Biochemist: Which surface of the target does this binder cover? The target is the C-terminal region of a Flavobacterium TonB protein, and the binder is an 82-residue minibinder.

Target sequence: MKVLFCVLLVNISIFGYCQESTRDTIYKIDDVDIKPEFPGGMEKFGRFMVKNFRFPDERIKGKVISVFVIEKDGYISEIEIIQDAGYGTGEEYTRVLKKSPKWKPGKKNGSPVRTKYMLPLNLNREIHINGNNR

Starting binder sequence: NNEDEDEEEDVYFTYKVKPDLSFRLVDLDSKKYEVSEKLLEEVEKEVKKIAEKYKDVYPGKDFIIQLKVDKDGEIGAAIFKA

The two are predicted to dock like this:
């Protein structure tokens, strides 16, 4: 345990200003054996997003990119918007992600691990159909 | 103008698009209405246009088109990799 702790301290520049969190390793998605997954797959993630996302009134066409951590218990943490489409869409994406149900966590060597997930959304609010013909 | 009350009138469509740009409706959520055939036809015309616009963003991959249609006919779309 002490040797493993010392090795993680050598990599302090990777984790910012917290070198004490050796058990807080966040794996890249390509380094895990089993990738984290929204319950029911990306089709169900789509349903979750469409039910919760409130589009702005402005005519937008843009990409919003979130990065977040899927925790060992499957809950999302450490949400960061690294690209925003304006008009509050970054804040809205964050709000919706905070409502997420548990994901299946990523796994390494048979154990759940913290995994970094990057999820781009392409937003388009330039579309109008002729009236509401419901 | 009852902006806060309009959420229940929104209709939500989820389409899965294949690399050949064929698509299918995989989820429909309408709390207040049965969705008319006319609305579905209009929505699928837009889905075809969106699929063409985003085909090169996800080359060779399936992708999801999420649509929210409000009571005024305005569409918000979110597109992402399946």
């Amino acid at each position: 345990m002490k040797v493993l702790f010392c090795v993680l301290l050598v990599n302090i520049s990777i984790f910012g200003y917290c070198q004490e969190s050796t058990r807080d390793t966040i794996y890249k998605i390509d380094d895990v054996d089993i990738k984290p997954e929204f319950p029911g797959g990306m089709e169900k993630f789509g349903r979750f997003m469409v039910k919760n996302f409130r589009f702005p009134d402005e005519r937008i066409k843009g990409k919003v990119i979130s990065v977040f951590v899927i925790e060992k218990d499957g809950y999302i943490s450490e949400i960061e918007i690294i690209q925003d489409a304006g008009y509050g869409t970054g804040e809205e994406y964050t709000r919706v992600l905070k409502k997420s149900p548990k994901w299946k966590p990523g796994k390494k060597n048979g154990s759940p691990v913290r995994t970094k997930y990057m999820l781009p959304l392409n937003l388009n609010r330039e579309i109008h159909i002729n009236g509401n013909n419901r | 103008n009852n902006e806060d009350e309009d959420e229940e009138e929104d209709v939500y469509f989820t389409y899965k698009v294949k690399p050949d740009l064929s698509f299918r409706l995989v989820d429909l959520d309408s709390k207040k209405y049965e969705v008319s055939e006319k609305l579905l036809e209009e929505v699928e015309k837009e889905v075809k246009k969106i699929a063409e616009k985003y085909k090169d963003v996800y080359p060779g991959k399936d992708f999801i088109i999420q649509l929210k249609v409000d009571k005024d006919g305005e569409i918000g779309a979110a597109i992402f990799k399946a």

Structural biologist: It covers a helix around target residues M42 to K51 and an extended stretch from L121 to R134. The binder's fourth strand pairs with that stretch, backbone to backbone, and its second helix lies alongside, while its sheet faces the target helix. All structures and binding outcomes here are computed predictions, and none is measured.

Biochemist: A78I in the binder: keep or toss?

Structural biologist: Keep; predicted binding improves greatly. On the fourth strand, A78 only grazes the target. Isoleucine reaches into a hydrophobic patch formed by target M49, V50, F53, F55, L121 and L123, probably burying surface that alanine's methyl group cannot cover. This becomes the working design.

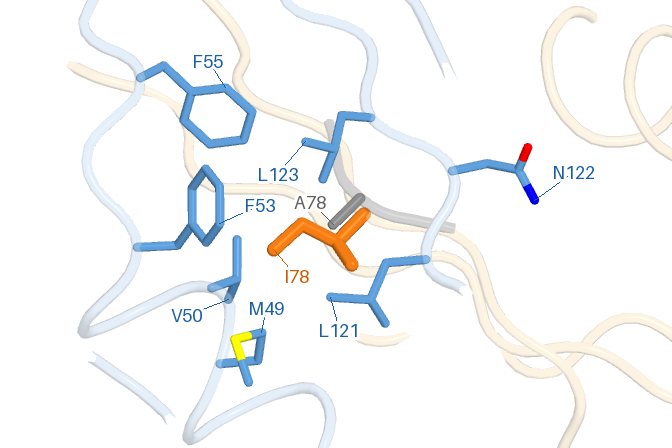
A78I among target M49, V50, F53, F55, L121 and L123, with the old side chain gray, the new one orange and target residues blue. Dashes in these pictures mark polar contacts in a single prediction; the text counts only contacts that most of the models share.

Biochemist: What's the likely effect of I78L?

Structural biologist: Likely no real change. Leucine meets the same target patch except for F53, so the site seems to accept either branching pattern in a hydrophobic side chain of this size. The working design retains I78.

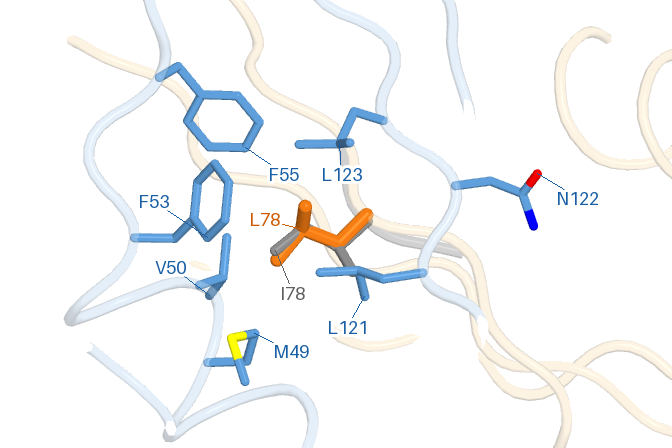
I78L among target M49, V50, F53, F55, L121 and L123.

Biochemist: Is I75Y/I78R expected to keep, gain or lose binding?

Structural biologist: Likely to lose it, by a wide margin. No reliable bound arrangement emerges, so the new contacts are unknown. Arginine would put a charge into the hydrophobic patch, and tyrosine might crowd the place where binder I75 rests on target I127 and I129. Either could be responsible, and neither is carried forward.

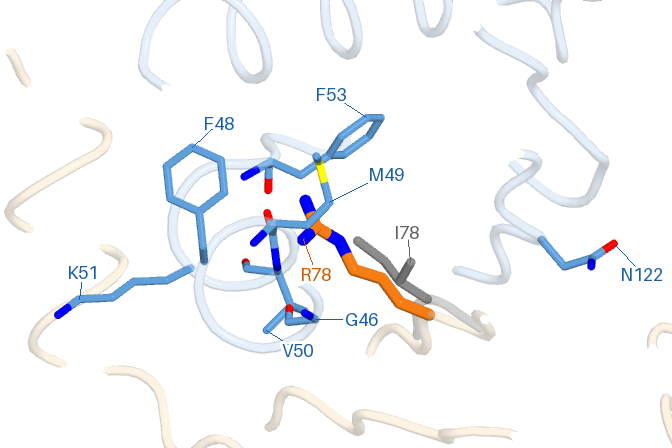
I78R laid onto the earlier design's pose, near target M49, V50 and F53.

Biochemist: Does Y54W improve complementarity at the interface?

Structural biologist: No, predicted binding worsens. Y54, on the binder's second helix, lies against target N122. Tryptophan keeps that contact, adds target K61 and hydrogen-bonds to N124. Those additions don't explain the loss, but tyrosine stays.

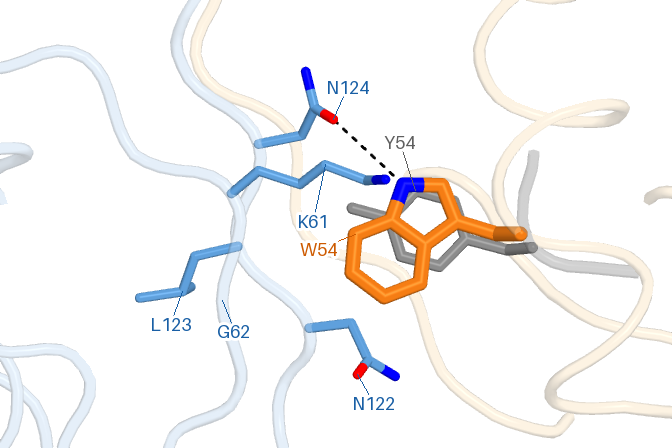
Y54W beside target K61, N122 and N124.

Biochemist: L39W/I78T: keep or toss?

Structural biologist: Either; predicted binding is about the same, so the working design stands. Threonine retains only target L121 and L123 from the hydrophobic patch. On the second helix, L39 touches target N133, whereas tryptophan also reaches I129, R134 and the backbone of N130. A gain there may offset a loss at binder position 78, though the pair cannot establish that.

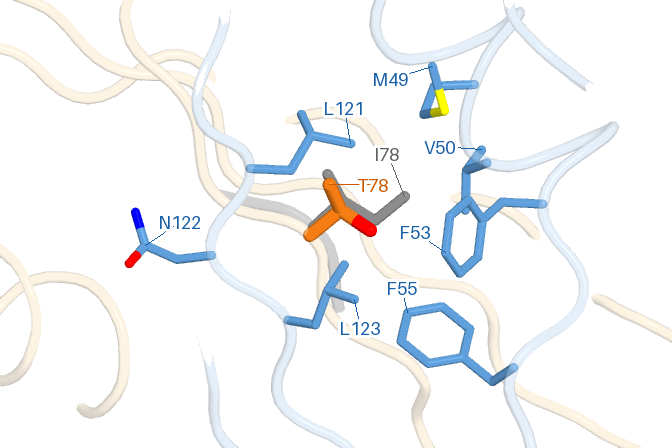
I78T among target M49, V50, F53, F55, L121 and L123.

Biochemist: What's the likely effect of Y54H/I79A?

Structural biologist: Likely a loss in binding. Both positions face target N122. Histidine still touches it and makes a hydrogen bond, while alanine preserves the strand pairing but gives up isoleucine's side-chain packing. The binder's second helix also loses contacts with target I127 and I129. I can't separate the two edits, and both are dropped.

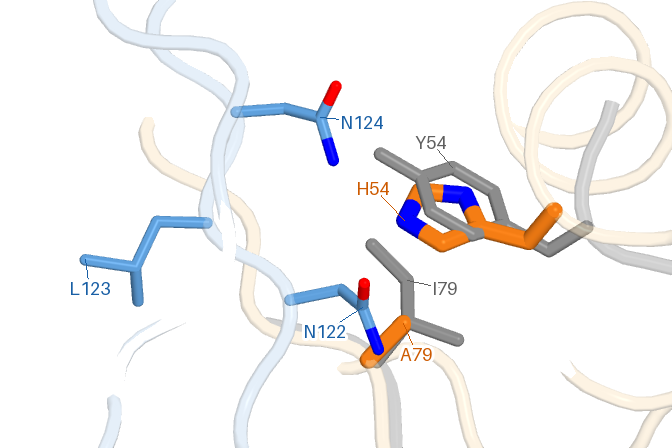
Y54H/I79A beside target N122, L123 and N124.

Biochemist: Should E42Y keep, gain or lose binding?

Structural biologist: Likely lose some. E42, on the second helix, rests against target I129, but tyrosine only brushes H128. Binder S36 and K38 also lose contact with target N133, suggesting that the ring unsettles the fit against the target's tail. E42 stays.

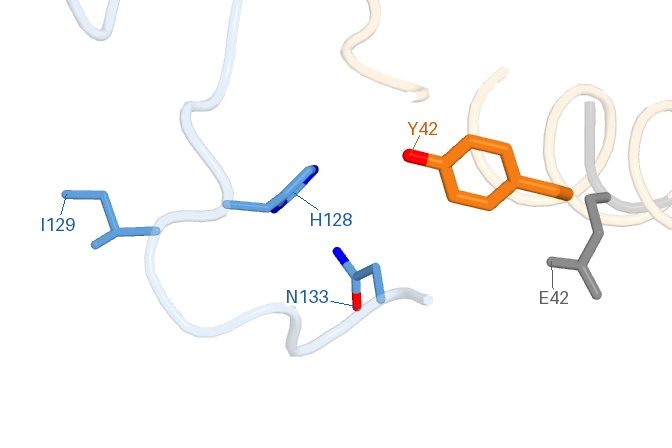
E42Y near target H128, I129 and N133.

Biochemist: Does V11L/F80V improve the fit?

Structural biologist: No, predicted binding is far worse, and the binder cannot be placed with confidence. V11, on its first strand, has little target contact to lose. F80, on its fourth, sits against target M42, F45, G46 and L121. Shrinking that ring to valine is the likelier cause, although it isn't isolated here. Both edits are discarded.

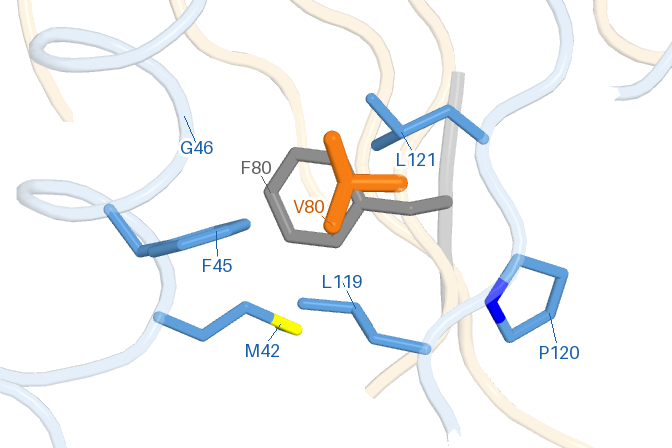
F80V near target M42, F45, G46 and L121.

Biochemist: Y12W: keep or toss, binding-wise?

Structural biologist: Toss; modelled binding worsens. From the first strand, tyrosine lies across V50 and K51 of the target helix. Tryptophan retains only V50, so its larger ring may sit less well on that surface.

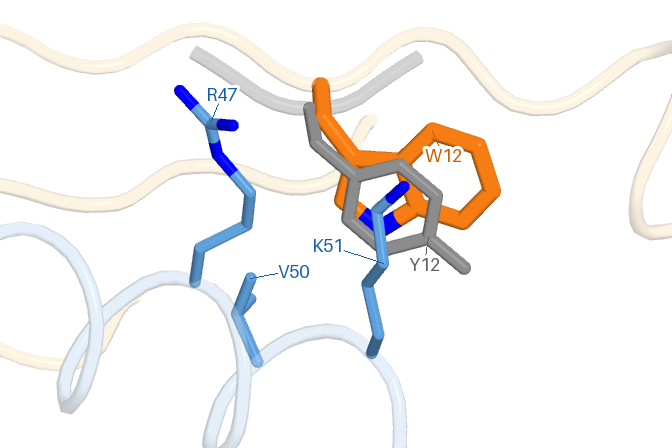
Y12W beside target R47, V50 and K51.

Biochemist: What's the likely effect of G76Y?

Structural biologist: Likely a large gain in binding. With no side chain, this fourth-strand glycine makes only marginal contact. Tyrosine settles against target F55 and R125, and an aromatic ring suits both a phenylalanine neighbor and arginine's flat, charged end. It plausibly fills vacant space. The working design now carries G76Y/A78I.

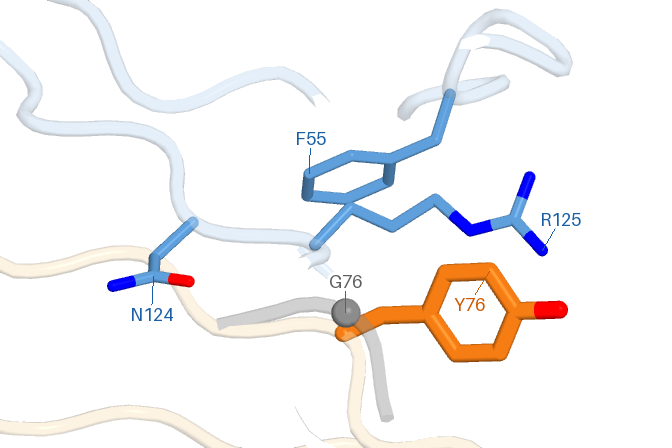
G76Y beside target F55, N124 and R125.

Biochemist: Is F80L expected to keep, gain or lose binding?

Structural biologist: Likely to keep it. Leucine gives up target M42 but still reaches F45, G46 and L121. An aromatic ring therefore seems unnecessary, and the shorter valine may simply have lacked reach. With no clear gain, F80 remains.

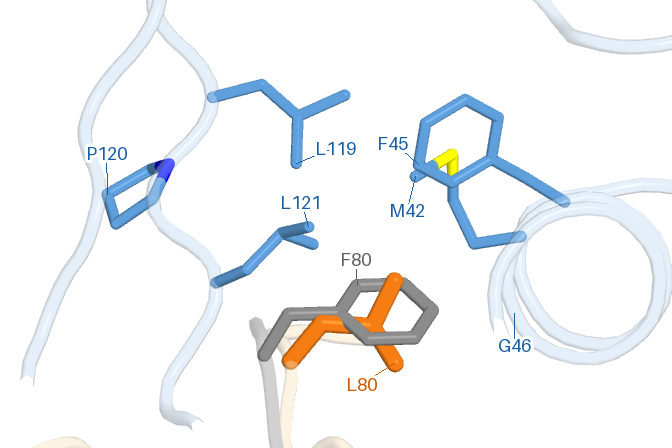
F80L near target M42, F45, G46 and L121.

Biochemist: Does E74F improve complementarity?

Structural biologist: No, computed binding worsens. E74, on the fourth strand, forms a salt bridge with target R59 and a hydrogen bond with H128. Phenylalanine leans on that histidine but can make neither bond, and the binder's second helix loses contacts with target I127 and I129. This polar site seems better served by glutamate, which stays.

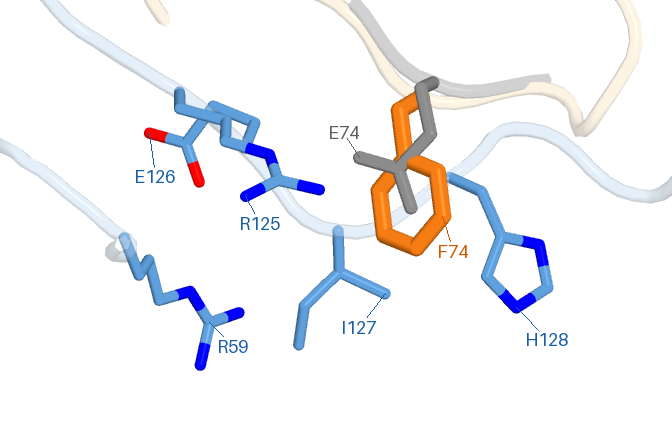
E74F near target R59, R125 and H128.

Biochemist: D27E/E74D: keep or toss?

Structural biologist: Toss; predicted binding worsens. The charges are conserved, but their partners change. Binder position 27, on the second strand, switches from target R47 to K44, and position 74 from target R59 to R125. Second-helix contacts with target I127 and I129 disappear again. Side-chain length appears to matter, though I can't say at which position.

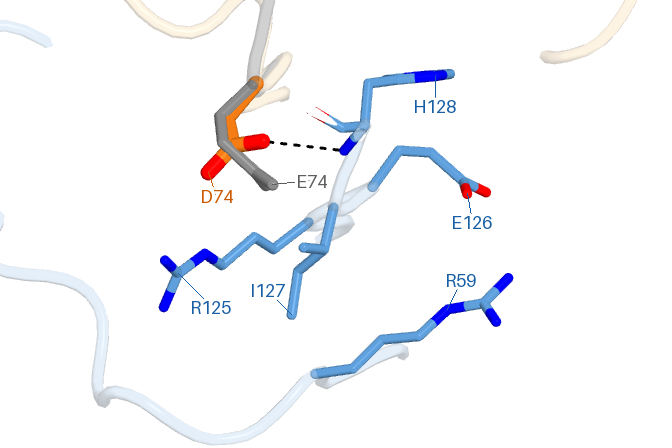
E74D near target R59, R125 and H128.

Biochemist: What's the likely effect of D27A?

Structural biologist: Likely a loss in binding. Aspartate pairs with R47 on the target helix, whereas alanine has no lasting contact with the target. The missing salt bridge is the simplest explanation, and the working design retains D27.

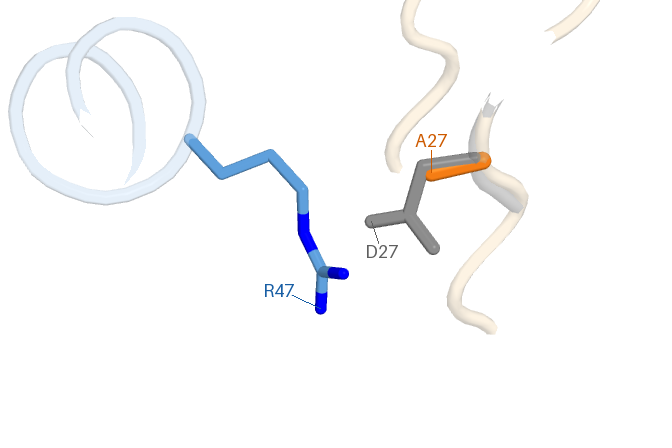
D27A beside target R47.

Biochemist: Would you expect E46M to keep, gain or lose binding?

Structural biologist: To lose binding. Despite its charge, this second-helix glutamate packs against target I127 and I129, presumably through its methylene groups. Methionine only skims target E126 and I127, and binder I50 loses its contact with I127 too. A greasier side chain doesn't guarantee better packing, and E46 stays.

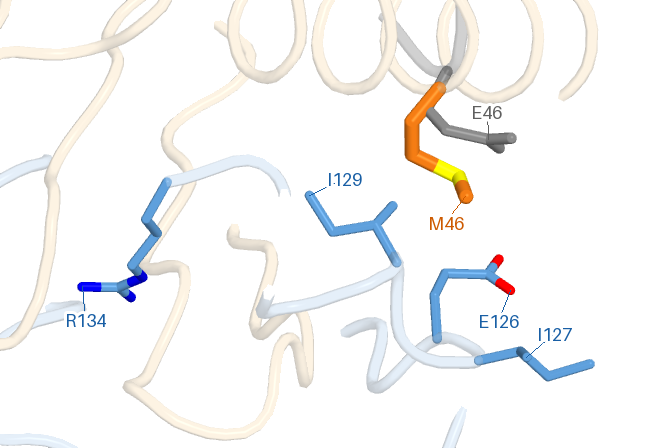
E46M near target E126, I127 and I129.

Biochemist: Does L39W/Q66S improve complementarity with the target?

Structural biologist: Yes, predicted binding improves. In the working design, L39 hardly reaches target I129, while tryptophan lies against R134. On the third strand, Q66 touches target G46, R47 and V50 and hydrogen-bonds to the R47 backbone; serine bonds to the G46 backbone instead and still touches G46 and V50. A broad ring against arginine and a compact polar group against the helix could both help, but neither edit is tested alone. Both join the working design.

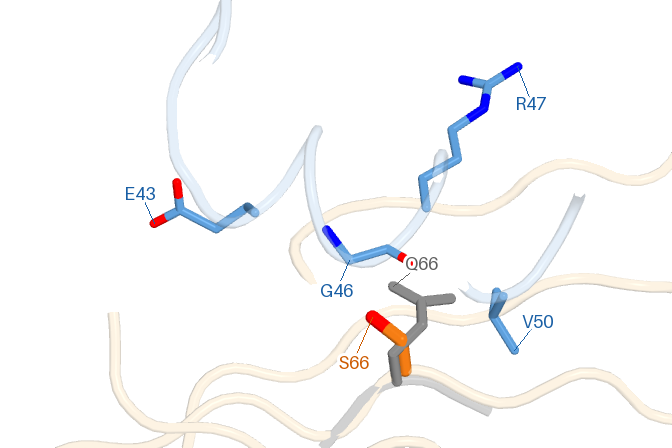
Q66S beside target E43, G46, R47 and V50.

Biochemist: E5S: keep or toss?

Structural biologist: Either; modelled binding is essentially unaffected. Neither side chain at this first-helix position makes a persistent target contact, so the working design stays as it is.

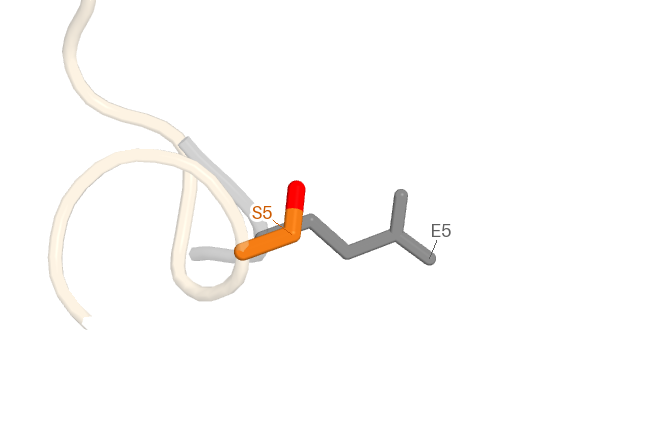
E5S, with no target residue close enough to be drawn.

Biochemist: What's the likely effect of K81P?

Structural biologist: Likely no real change. In the loop after the fourth strand, lysine just grazes target L119. Proline packs against target L119 and P120, while binder I64 loses contact with target M42. These shifts may cancel, and K81 stays.

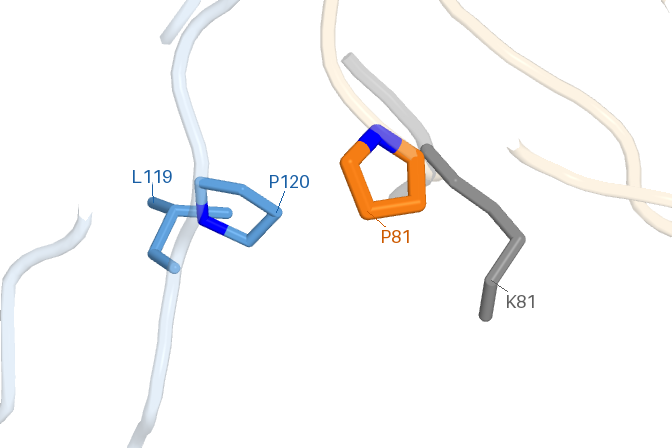
K81P beside target L119 and P120.

Biochemist: Which design comes out best overall?

Structural biologist: The one carrying L39W/Q66S/G76Y/A78I. It is predicted to bind far better than the starting design, and its interface is modelled with confidence.

Final binder sequence: NNEDEDEEEDVYFTYKVKPDLSFRLVDLDSKKYEVSEKWLEEVEKEVKKIAEKYKDVYPGKDFIISLKVDKDGEIYAIIFKA

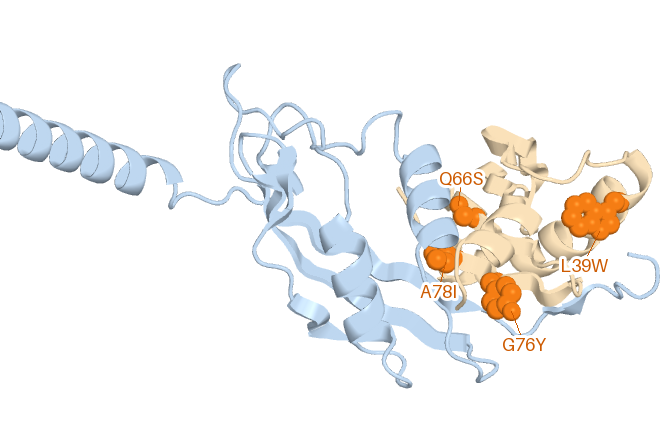
The final complex, with the target pale blue, the binder pale orange and the side chains of L39W/Q66S/G76Y/A78I as orange spheres.

Biochemist: So what does this target want from a binder?

Structural biologist: The predictions favor a strand that pairs with the target backbone at N122, N124, I127 and I129 and fills the adjoining surface with substantial side chains. Binder positions 76, 78 and 80 point the same way along that strand. They favor tyrosine at 76 against target F55 and R125, isoleucine or leucine at 78 in the hydrophobic patch, and phenylalanine or leucine at 80 against target F45, G46 and L121.

Around that core, they favor acids that reach the target's basic residues: binder D27 for target R47, and binder E74 for target R59. Binder W39 and S66 are favored as a pair, while Y12, E42, E46 and Y54 each fare better than the replacements tried.

They argue against leaving glycine at binder position 76 or alanine at 78, removing those acids, or enlarging Y12 or Y54 to tryptophan. A charge at 78, valine at 80 and altered acid lengths at 27 and 74 also look risky, though that evidence comes only from paired edits. The largest predicted gains come where a tiny side chain faces uncovered, largely hydrophobic target surface.